# Nanobody replacements at the interface with a Brassica protein

The target was the No apical meristem-associated C-terminal domain-containing protein from Brassica.

Target sequence, possibly a single domain: MRPPGVKATKSRGKKTVDEENAMKKFETMWNIKQQDMAMKERLSKMRFLDSLVAKKEHLSDYEEALKQKFTKELLFN

Starting nanobody, numbered sequentially along the chain: QVQLQESGGGLVQAGGSLRLSCAASGSSFSSGFVTWYRQAPGKQREWVATMIMSGSTLYASSVEGRFTLSRDNAKNTVYLQMNSLKPEDTAVYYCNLLTVVGRYWGQGTQVTVSS

In silico complex, binder last:
Amino acid sequence: MRPPGVKATKSRGKKTVDEENAMKKFETMWNIKQQDMAMKERLSKMRFLDSLVAKKEHLSDYEEALKQKFTKELLFN
Amino acid sequence: QVQLQESGGGLVQAGGSLRLSCAASGSSFSSGFVTWYRQAPGKQREWVATMIMSGSTLYASSVEGRFTLSRDNAKNTVYLQMNSLKPEDTAVYYCNLLTVVGRYWGQGTQVTVSS
């Protein structure tokens, strides 16, 4: 006579593998989303710095501070 | 795959000139920021000059007026014209491309300025 724990163990084992696979799929999708968000943030900073450097008019003190900030952030690392 | 190849380094006397080249494959220089860095032995890597996507340039104060960054889109190559060289400019010079996807480095080219 087979104890119920043996069946439950096999069922739990398969559930654990299925849960592990689902977690791996979630982690993959999450990493892709994080990479997409990081790329969009980088693009925004690059476009902003590009516009400040290309501006023909004199930069305000605030704009100059932002130019220096993004220069350090994007270029000094 | 993006690859960068620097060339044009060498030995030059103080006051002389060199032109460094950085050729790219797998991406266009107009799609990102192109930066030259340099590193002397025992020192941290130093930012030298950057060309942004629009083609405008930024220079470190230590090289401004002496170095000129330019780009040839047809050859997918950027140049660093280095004039009035000083012994303090002695370093390995690295080309870098920053795009939305990533940062890419060349292997470096040695510049040695003798007094």
């Amino acid at each position: 006579m087979r104890p119920p724990g043996v069946k439950a163990t096999k069922s739990r084992g398969k559930k654990t593998v299925d849960e592990e696979n689902a977690m791996k799929k979630f982690e993959t999708m999450w990493n892709i989303k994080q990479q997409d968000m990081a790329m969009k943030e980088r693009l925004s900073k690059m476009r902003f710095l590009d516009s400040l450097v290309a501006k023909k008019e004199h930069l305000s003190d605030y704009e100059e501070a932002l130019k220096q900030k993004f220069t350090k952030e994007l270029l000094f690392n | 795959q993006v690859q960068l190849q620097e060339s044009g380094g060498g030995l030059v006397q103080a006051g002389g000139s060199l032109r460094l080249s950085c050729a790219a494959s797998g991406s266009s220089f107009s799609s990102g920021f192109v930066t030259w860095y340099r590193q002397a032995p025992g020192k941290q890597r130093e930012w030298v000059a950057t060309m942004i996507m629009s083609g405008s340039t930024l220079y470190a104060s230590s090289v401004e007026g002496r170095f000129t960054l330019s780009r040839d889109n047809a050859k997918n190559t950027v140049y660093l014209q280095m004039n009035s060289l000083k012994p303090e400019d002695t370093a390995v010079y690295y080309c870098n491309l920053l795009t939305v996807v990533g940062r890419y480095w060349g292997q470096g080219t040695q510049v040695t300025v003798s007094s």

All structures and binding effects described here were computed, and none was measured.

## The CDR loops against the target's helical surface

The first mutant combined p.Ile52Trp in CDR2 with p.Val100Thr in CDR3, and computed binding went down. In the starting nanobody, Ile52 lay against target Asp50 and Val53, while Val100 touched target Leu43 and formed a backbone hydrogen bond to target Arg42. Tryptophan added bulk and threonine put a hydroxyl in place of a methyl group, but the mutant could not be placed reliably on the target, and neither replacement could be singled out.

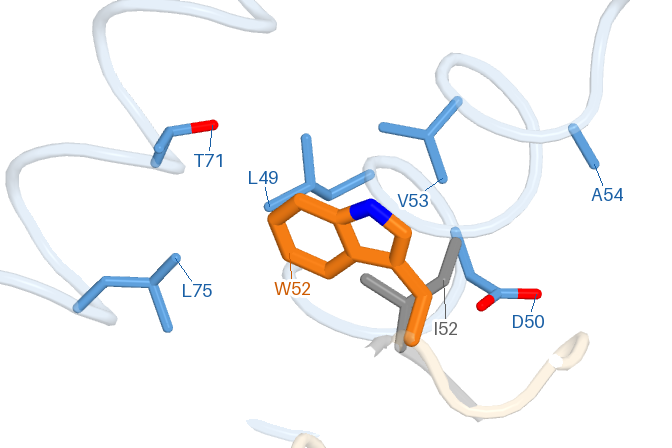
Replacement p.Ile52Trp near target Leu49, Asp50 and Val53, with the old side chain in gray, the new one in orange and target residues in blue. Only one of the repeated predictions is pictured each time, with dashes for its possible hydrogen bonds; the discussion ignores those that don't recur across predictions.

The single CDR1 replacement p.Phe33Trp was predicted to be deleterious. The binder's Phe33 had rested on a hydrophobic patch formed by target Met46 and Leu49. The larger indole ring may have fitted this patch less well, although no dependable model of the complex was available to show how.

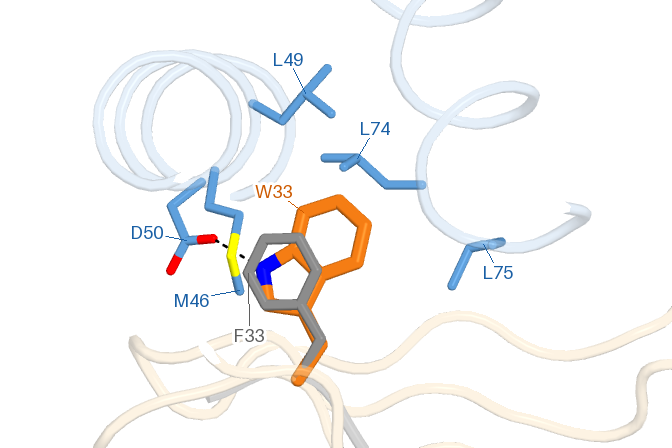
Replacement p.Phe33Trp with target Met46, Leu49, Asp50, Leu74 and Leu75.

A mutant carrying p.Leu58Asp in CDR2 and p.Val101Leu in CDR3 came out behind the starting design in the prediction. Leu58 had made a nonpolar contact with target Val53, whereas Val101 only grazed target Met39 and Arg42. A carboxylate beside a hydrophobic surface could be costly, but the binding geometry was uncertain and the two effects were not separated.

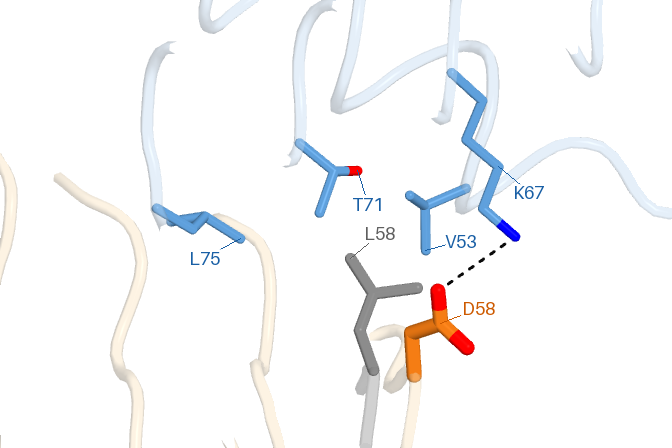
Replacement p.Leu58Asp with target Val53, Lys67, Thr71 and Leu75.

With p.Gly32Val, p.Thr50Phe, p.Thr99Val and p.Val100Leu spread across the three CDRs, the modelled interface deteriorated sharply. Gly32 had been marginally in contact with target Met46, Thr50 had met target Leu75, and the backbones of Thr99 and Val100 had hydrogen-bonded to target Arg42. The added bulk may have crowded these sites, though the new contacts could not be established. The starting nanobody remained the best design so far.

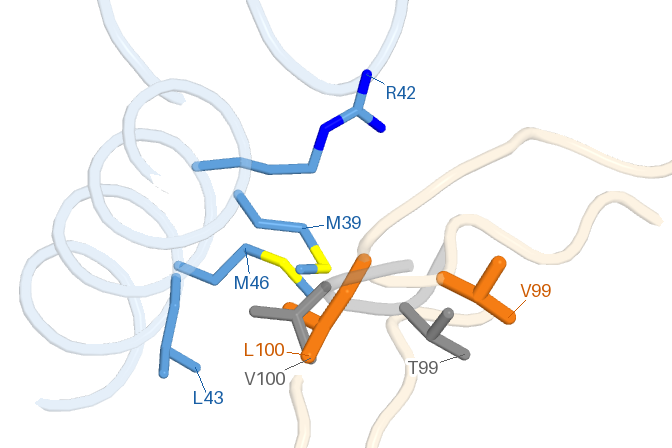
Replacements p.Val100Leu and p.Thr99Val with target Met39, Arg42, Leu43 and Met46.

## CDR3 beside target Arg42 and Leu43

On its own, p.Val100Pro was predicted to be beneficial. Pro100 gave up valine's backbone hydrogen bond to target Arg42, kept the contact with target Leu43 and reached target Met46. Its ring probably suited this nonpolar stretch of helix and may also have stiffened CDR3 in a useful conformation. This mutant became the best design so far.

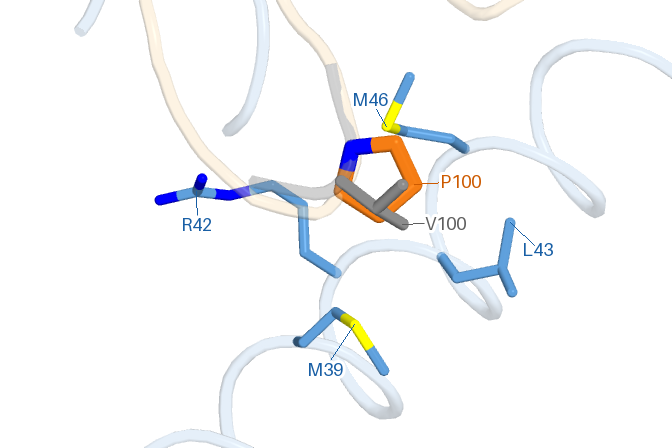
Replacement p.Val100Pro with target Met39, Arg42, Leu43 and Met46.

Computed binding went down when p.Ser28Asp in CDR1 was paired with the reversion p.Pro100Val. Binder residue 28 had no persistent contact in either form. Valine recovered the hydrogen bond to target Arg42 but lost target Met46, and the neighboring Val101 no longer leaned on target Met39. This suggested that the nonpolar contacts accompanying proline outweighed the hydrogen bond, and Pro100 was retained.

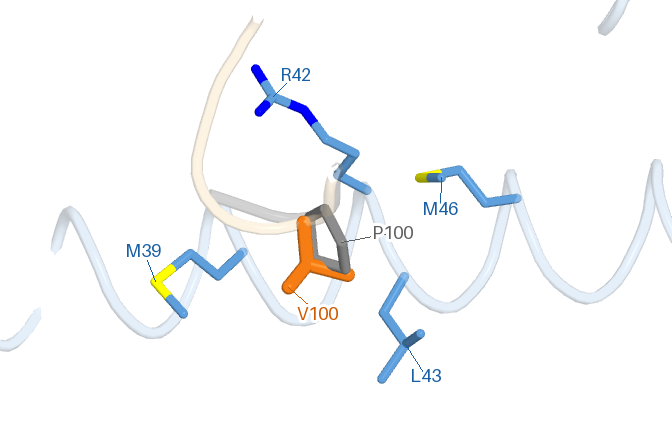
Replacement p.Pro100Val with target Met39, Arg42, Leu43 and Met46.

## The center and rim of the interface

The combination of p.Phe33Gln, p.Thr35Glu, p.Leu58Val and p.Gly102Asp was predicted to be very harmful. It removed the CDR1 ring from target Met46 and Leu49 and shortened the CDR2 side chain facing target Val53. It also introduced acids where Thr35 had brushed target Leu75 and Gly102 had brushed target Arg42. Poorer hydrophobic matching was a plausible cause, but no trustworthy arrangement of the complex emerged.

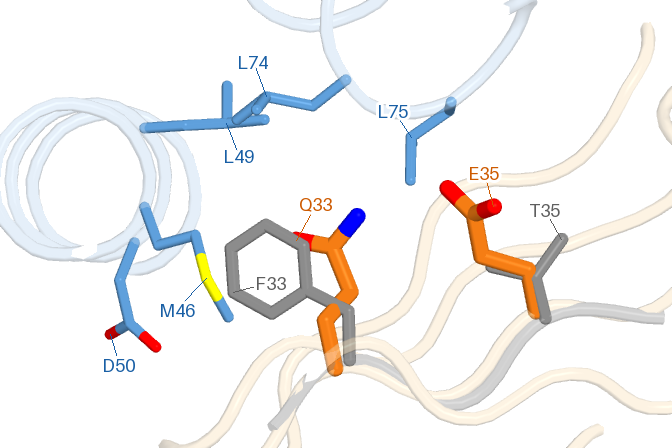
Replacements p.Phe33Gln and p.Thr35Glu, overlaid on the earlier design's pose, with target Met46, Leu49 and Leu75.

In CDR2, p.Ser56Ala was predicted to be neutral. Serine had only skimmed target Val53 and Ala54, and alanine settled more closely against target Val53. The closer contact brought no evident advantage, so the best design so far kept Ser56.

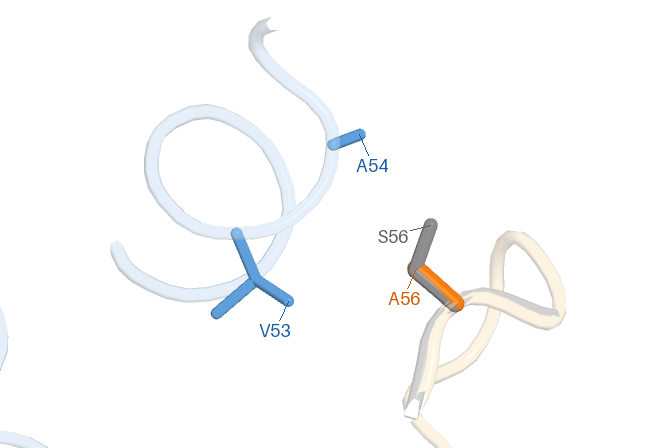
Replacement p.Ser56Ala with target Val53 and Ala54.

The mutant with p.Phe33Tyr, p.Ile52Arg, p.Leu98Glu and p.Val101Met came out far behind in the prediction. In CDR3, Leu98 had nestled among target Arg42, Met46 and Leu74, and Val101 had contacted target Met39. Glu98 and Arg52 might in principle have paired with target Arg42 and Asp50, respectively. However, these charges and the hydroxyl of Tyr33 all entered partly hydrophobic sites, where shedding water could be costly. The mutant's placement was too uncertain to test that explanation.

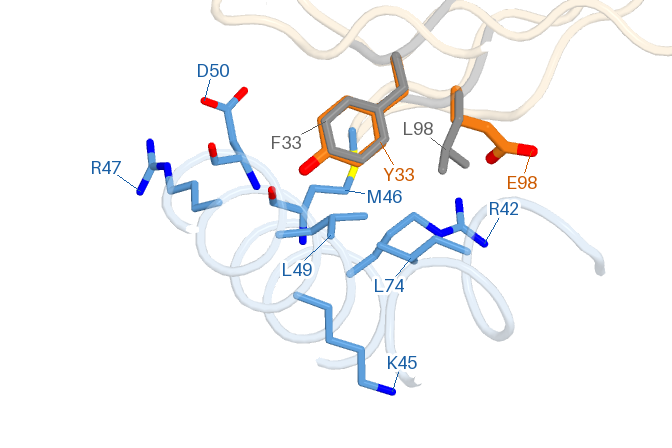
Replacements p.Phe33Tyr and p.Leu98Glu, overlaid on the earlier design's pose, with target Arg42, Met46, Leu49 and Leu74.

After p.Met53Asn in CDR2 and p.Arg103Thr in CDR3, the modelled interface deteriorated. Met53 had lain along target Met46, Arg47 and Asp50, with a backbone hydrogen bond to the aspartate, whereas the shorter asparagine made only glancing contact. Thr103 removed a positive charge near target Arg42, but also lost arginine's hydrogen bond to the backbone of target Leu74. The combined losses apparently exceeded any relief of repulsion.

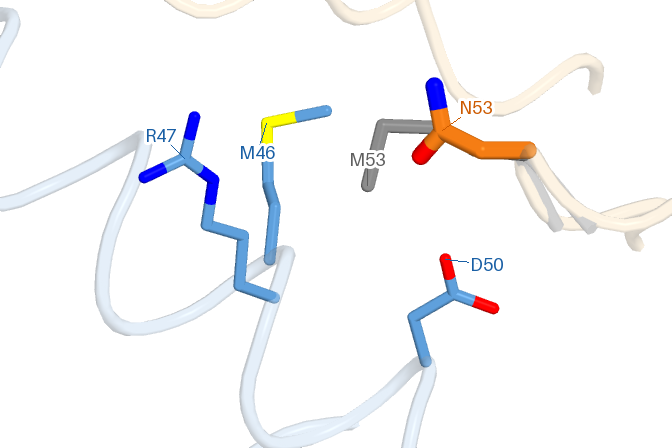
Replacement p.Met53Asn with target Met46, Arg47 and Asp50.

Tested alone, p.Ser28Asp left computed binding about the same and was not carried forward. Neither serine nor aspartate engaged the target steadily. The earlier decline with p.Ser28Asp and p.Pro100Val was therefore most likely due to the loss of proline.

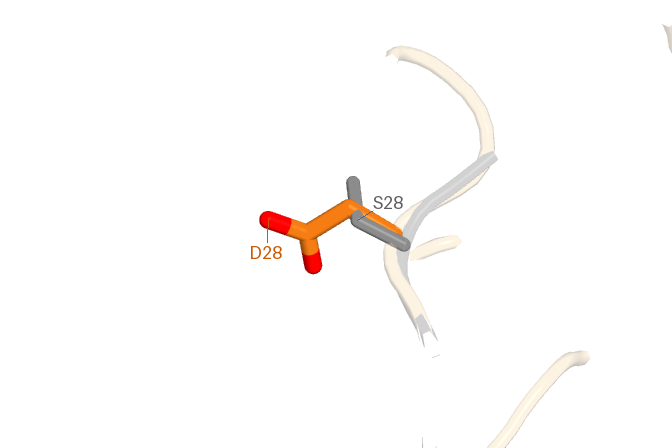
Replacement p.Ser28Asp, with no target residue near enough to be drawn.

## CDR1 and CDR2 around target Asp50

Computed binding went up with the CDR2 pair p.Thr50Ile and p.Ile52Val, giving a new best design so far. Both positions kept their partners: target Leu75 for residue 50, and target Asp50 and Val53 for residue 52. Nearby, the binder's framework residue Trp47 shifted from target Phe76 to Thr71, and Ser56 moved against target Ala54. The nanobody may have seated itself differently, but the contacts did not clearly explain the gain.

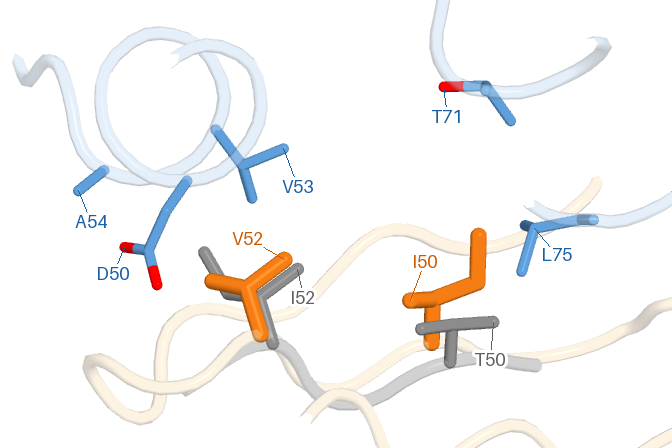
Replacements p.Ile52Val and p.Thr50Ile with target Asp50, Val53, Ala54, Thr71 and Leu75.

The next mutant carried p.Phe29Val, p.Ile50Thr, p.Val52Thr and p.Ser56Ala, and it came out ahead in the prediction. Thr52, similar in shape to valine, preserved the contacts with target Asp50 and Val53 and added a hydrogen bond to the aspartate. Ala56 and the restored Thr50 kept their predecessors' partners, residue 29 had no lasting contact before or after, and Trp47 returned to target Phe76. The hydrogen bond was a plausible contributor, although this mutant did not isolate it. All four replacements entered the best design so far.

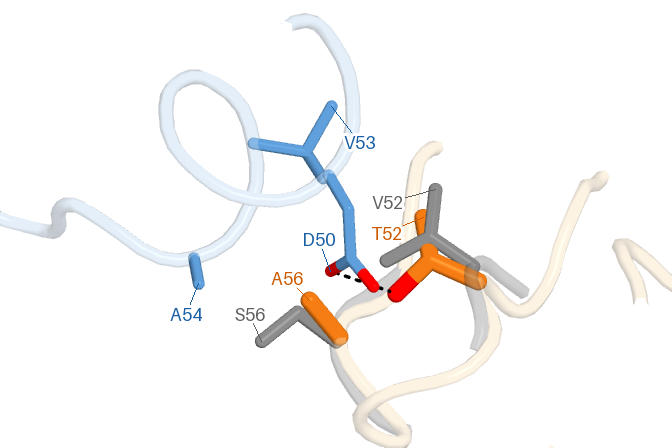
Replacements p.Val52Thr and p.Ser56Ala with target Asp50, Val53 and Ala54.

Together, p.Gly32Asp and p.Phe33Pro in CDR1 were predicted to be harmful. Phe33 had spanned target Met46, Leu49 and Asp50, but proline reached only the methionine, and Asp32 found no steady partner. Thr52 also lost target Val53, Leu98 lost target Leu74, and Met53 lost its backbone hydrogen bond to target Asp50. New contacts, including those of Trp47 with target Thr71 and Leu75, apparently did not compensate.

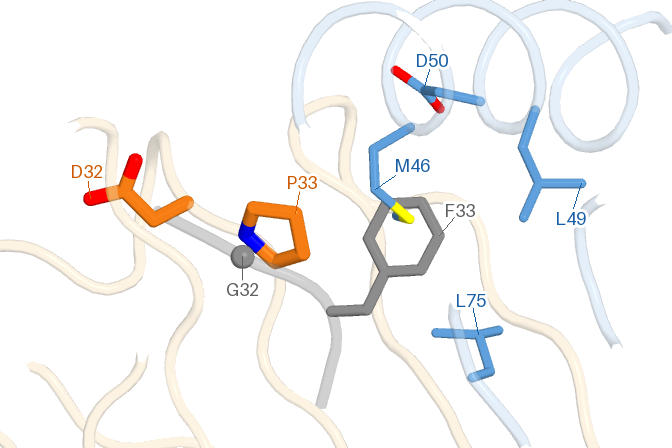
Replacements p.Phe33Pro and p.Gly32Asp with target Met46, Leu49, Asp50 and Leu75.

At the same positions, p.Gly32Leu and p.Phe33Trp sent computed binding down steeply. Trp33 kept phenylalanine's partners and extended to target Leu74 and Leu75, while Leu32 made no stable contact. Yet Thr52, Met53 and Leu98 lost the same interactions as in the preceding mutant. The larger ring may have displaced its neighbors, consistent with the result for p.Phe33Trp alone, but the removal of Gly32 in both double mutants could also have distorted the loop.

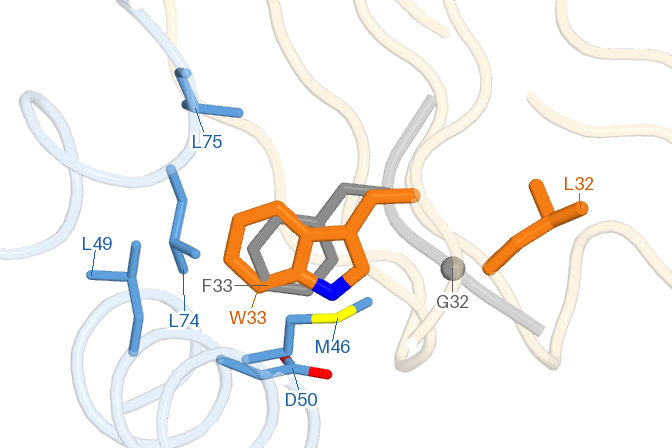
Replacements p.Phe33Trp and p.Gly32Leu with target Met46, Leu49, Asp50, Leu74 and Leu75.

The single replacement p.Thr52Ile, which restored the starting residue, was predicted to be strongly deleterious. Isoleucine still touched target Asp50 and Val53 but lacked the hydrogen bond. Despite some gains elsewhere, Phe33 lost contact with target Asp50 and Ala56 with target Ala54. This comparison isolated the value of Thr52 in this background, probably reflecting both its hydroxyl and its fit among its neighbors.

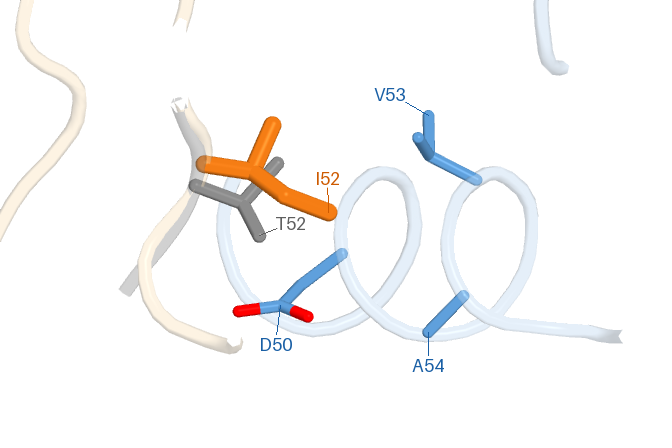
Replacement p.Thr52Ile with target Asp50, Val53 and Ala54.

A mutant combining p.Thr52Tyr, p.Ala56Tyr, p.Leu58Thr and p.Thr99Met was predicted to be neutral and was not adopted. Tyr52 lost the hydrogen bond to target Asp50 but reached target Leu49, which Phe33 relinquished. Tyr56 still covered target Val53 and Ala54, and Thr58 lost leucine's faint contacts. Met99 kept the backbone hydrogen bond to target Arg42, and Pro100 gained one as Leu98 drew away from that arginine. Gains and losses may have cancelled, and a large residue at position 52 was tolerated in this combination.

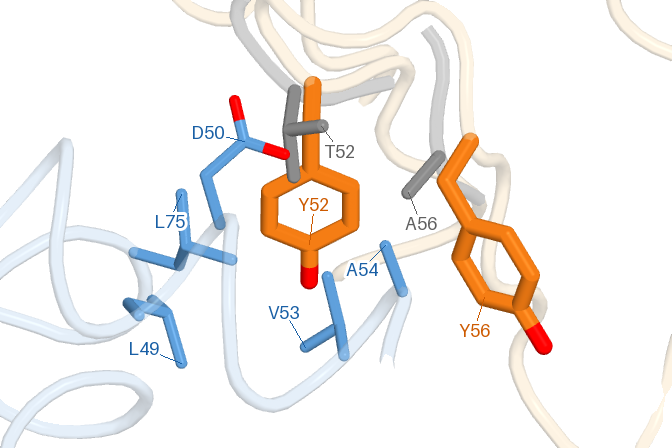
Replacements p.Thr52Tyr and p.Ala56Tyr with target Leu49, Asp50, Val53 and Ala54.

## The interface as a whole

The best design overall carried p.Phe29Val, p.Ile52Thr, p.Ser56Ala and p.Val100Pro. It came out far ahead of the starting nanobody in the prediction, with a confidently modelled interface.

Final sequence: QVQLQESGGGLVQAGGSLRLSCAASGSSVSSGFVTWYRQAPGKQREWVATMTMSGATLYASSVEGRFTLSRDNAKNTVYLQMNSLKPEDTAVYYCNLLTPVGRYWGQGTQVTVSS

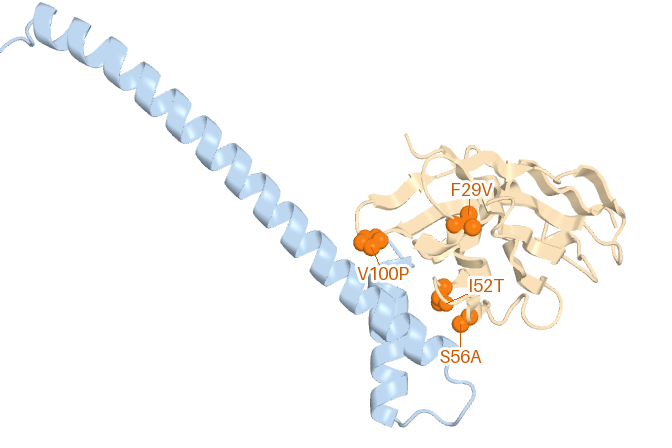
The final complex, with the target in pale blue, the binder in pale orange and side chains differing from the start as orange spheres.

The predictions favored nonpolar coverage of the target's helical surface from Met39 to Ala54, with hydrogen bonds to target Asp50 and Arg42. Single replacements gave the clearest support to three binder residues: phenylalanine at 33 over target Met46 and Leu49, threonine at 52 bonding to target Asp50, and proline at 100 against target Met39, Leu43 and Met46.

The favored design also kept the hydrophobic Met53, Leu98 and Val101, with hydrogen bonds from Met53 and Ser54 to target Asp50 and from the Thr99 backbone to target Arg42. Near the target's C terminus, binder Thr50 and Trp47 covered Leu75 and Phe76, while binder Tyr37 and Arg103 bonded to the target backbone. None of these positions was tested alone. Binder positions 28 and 56 tolerated the single replacements tried.

The predictions disfavored tryptophan at binder position 33, isoleucine in place of Thr52, and valine in place of Pro100. With less certainty, because the replacements came in groups, they also argued against replacing Gly32, shortening Met53, or putting charged side chains at positions 52, 58 and 98.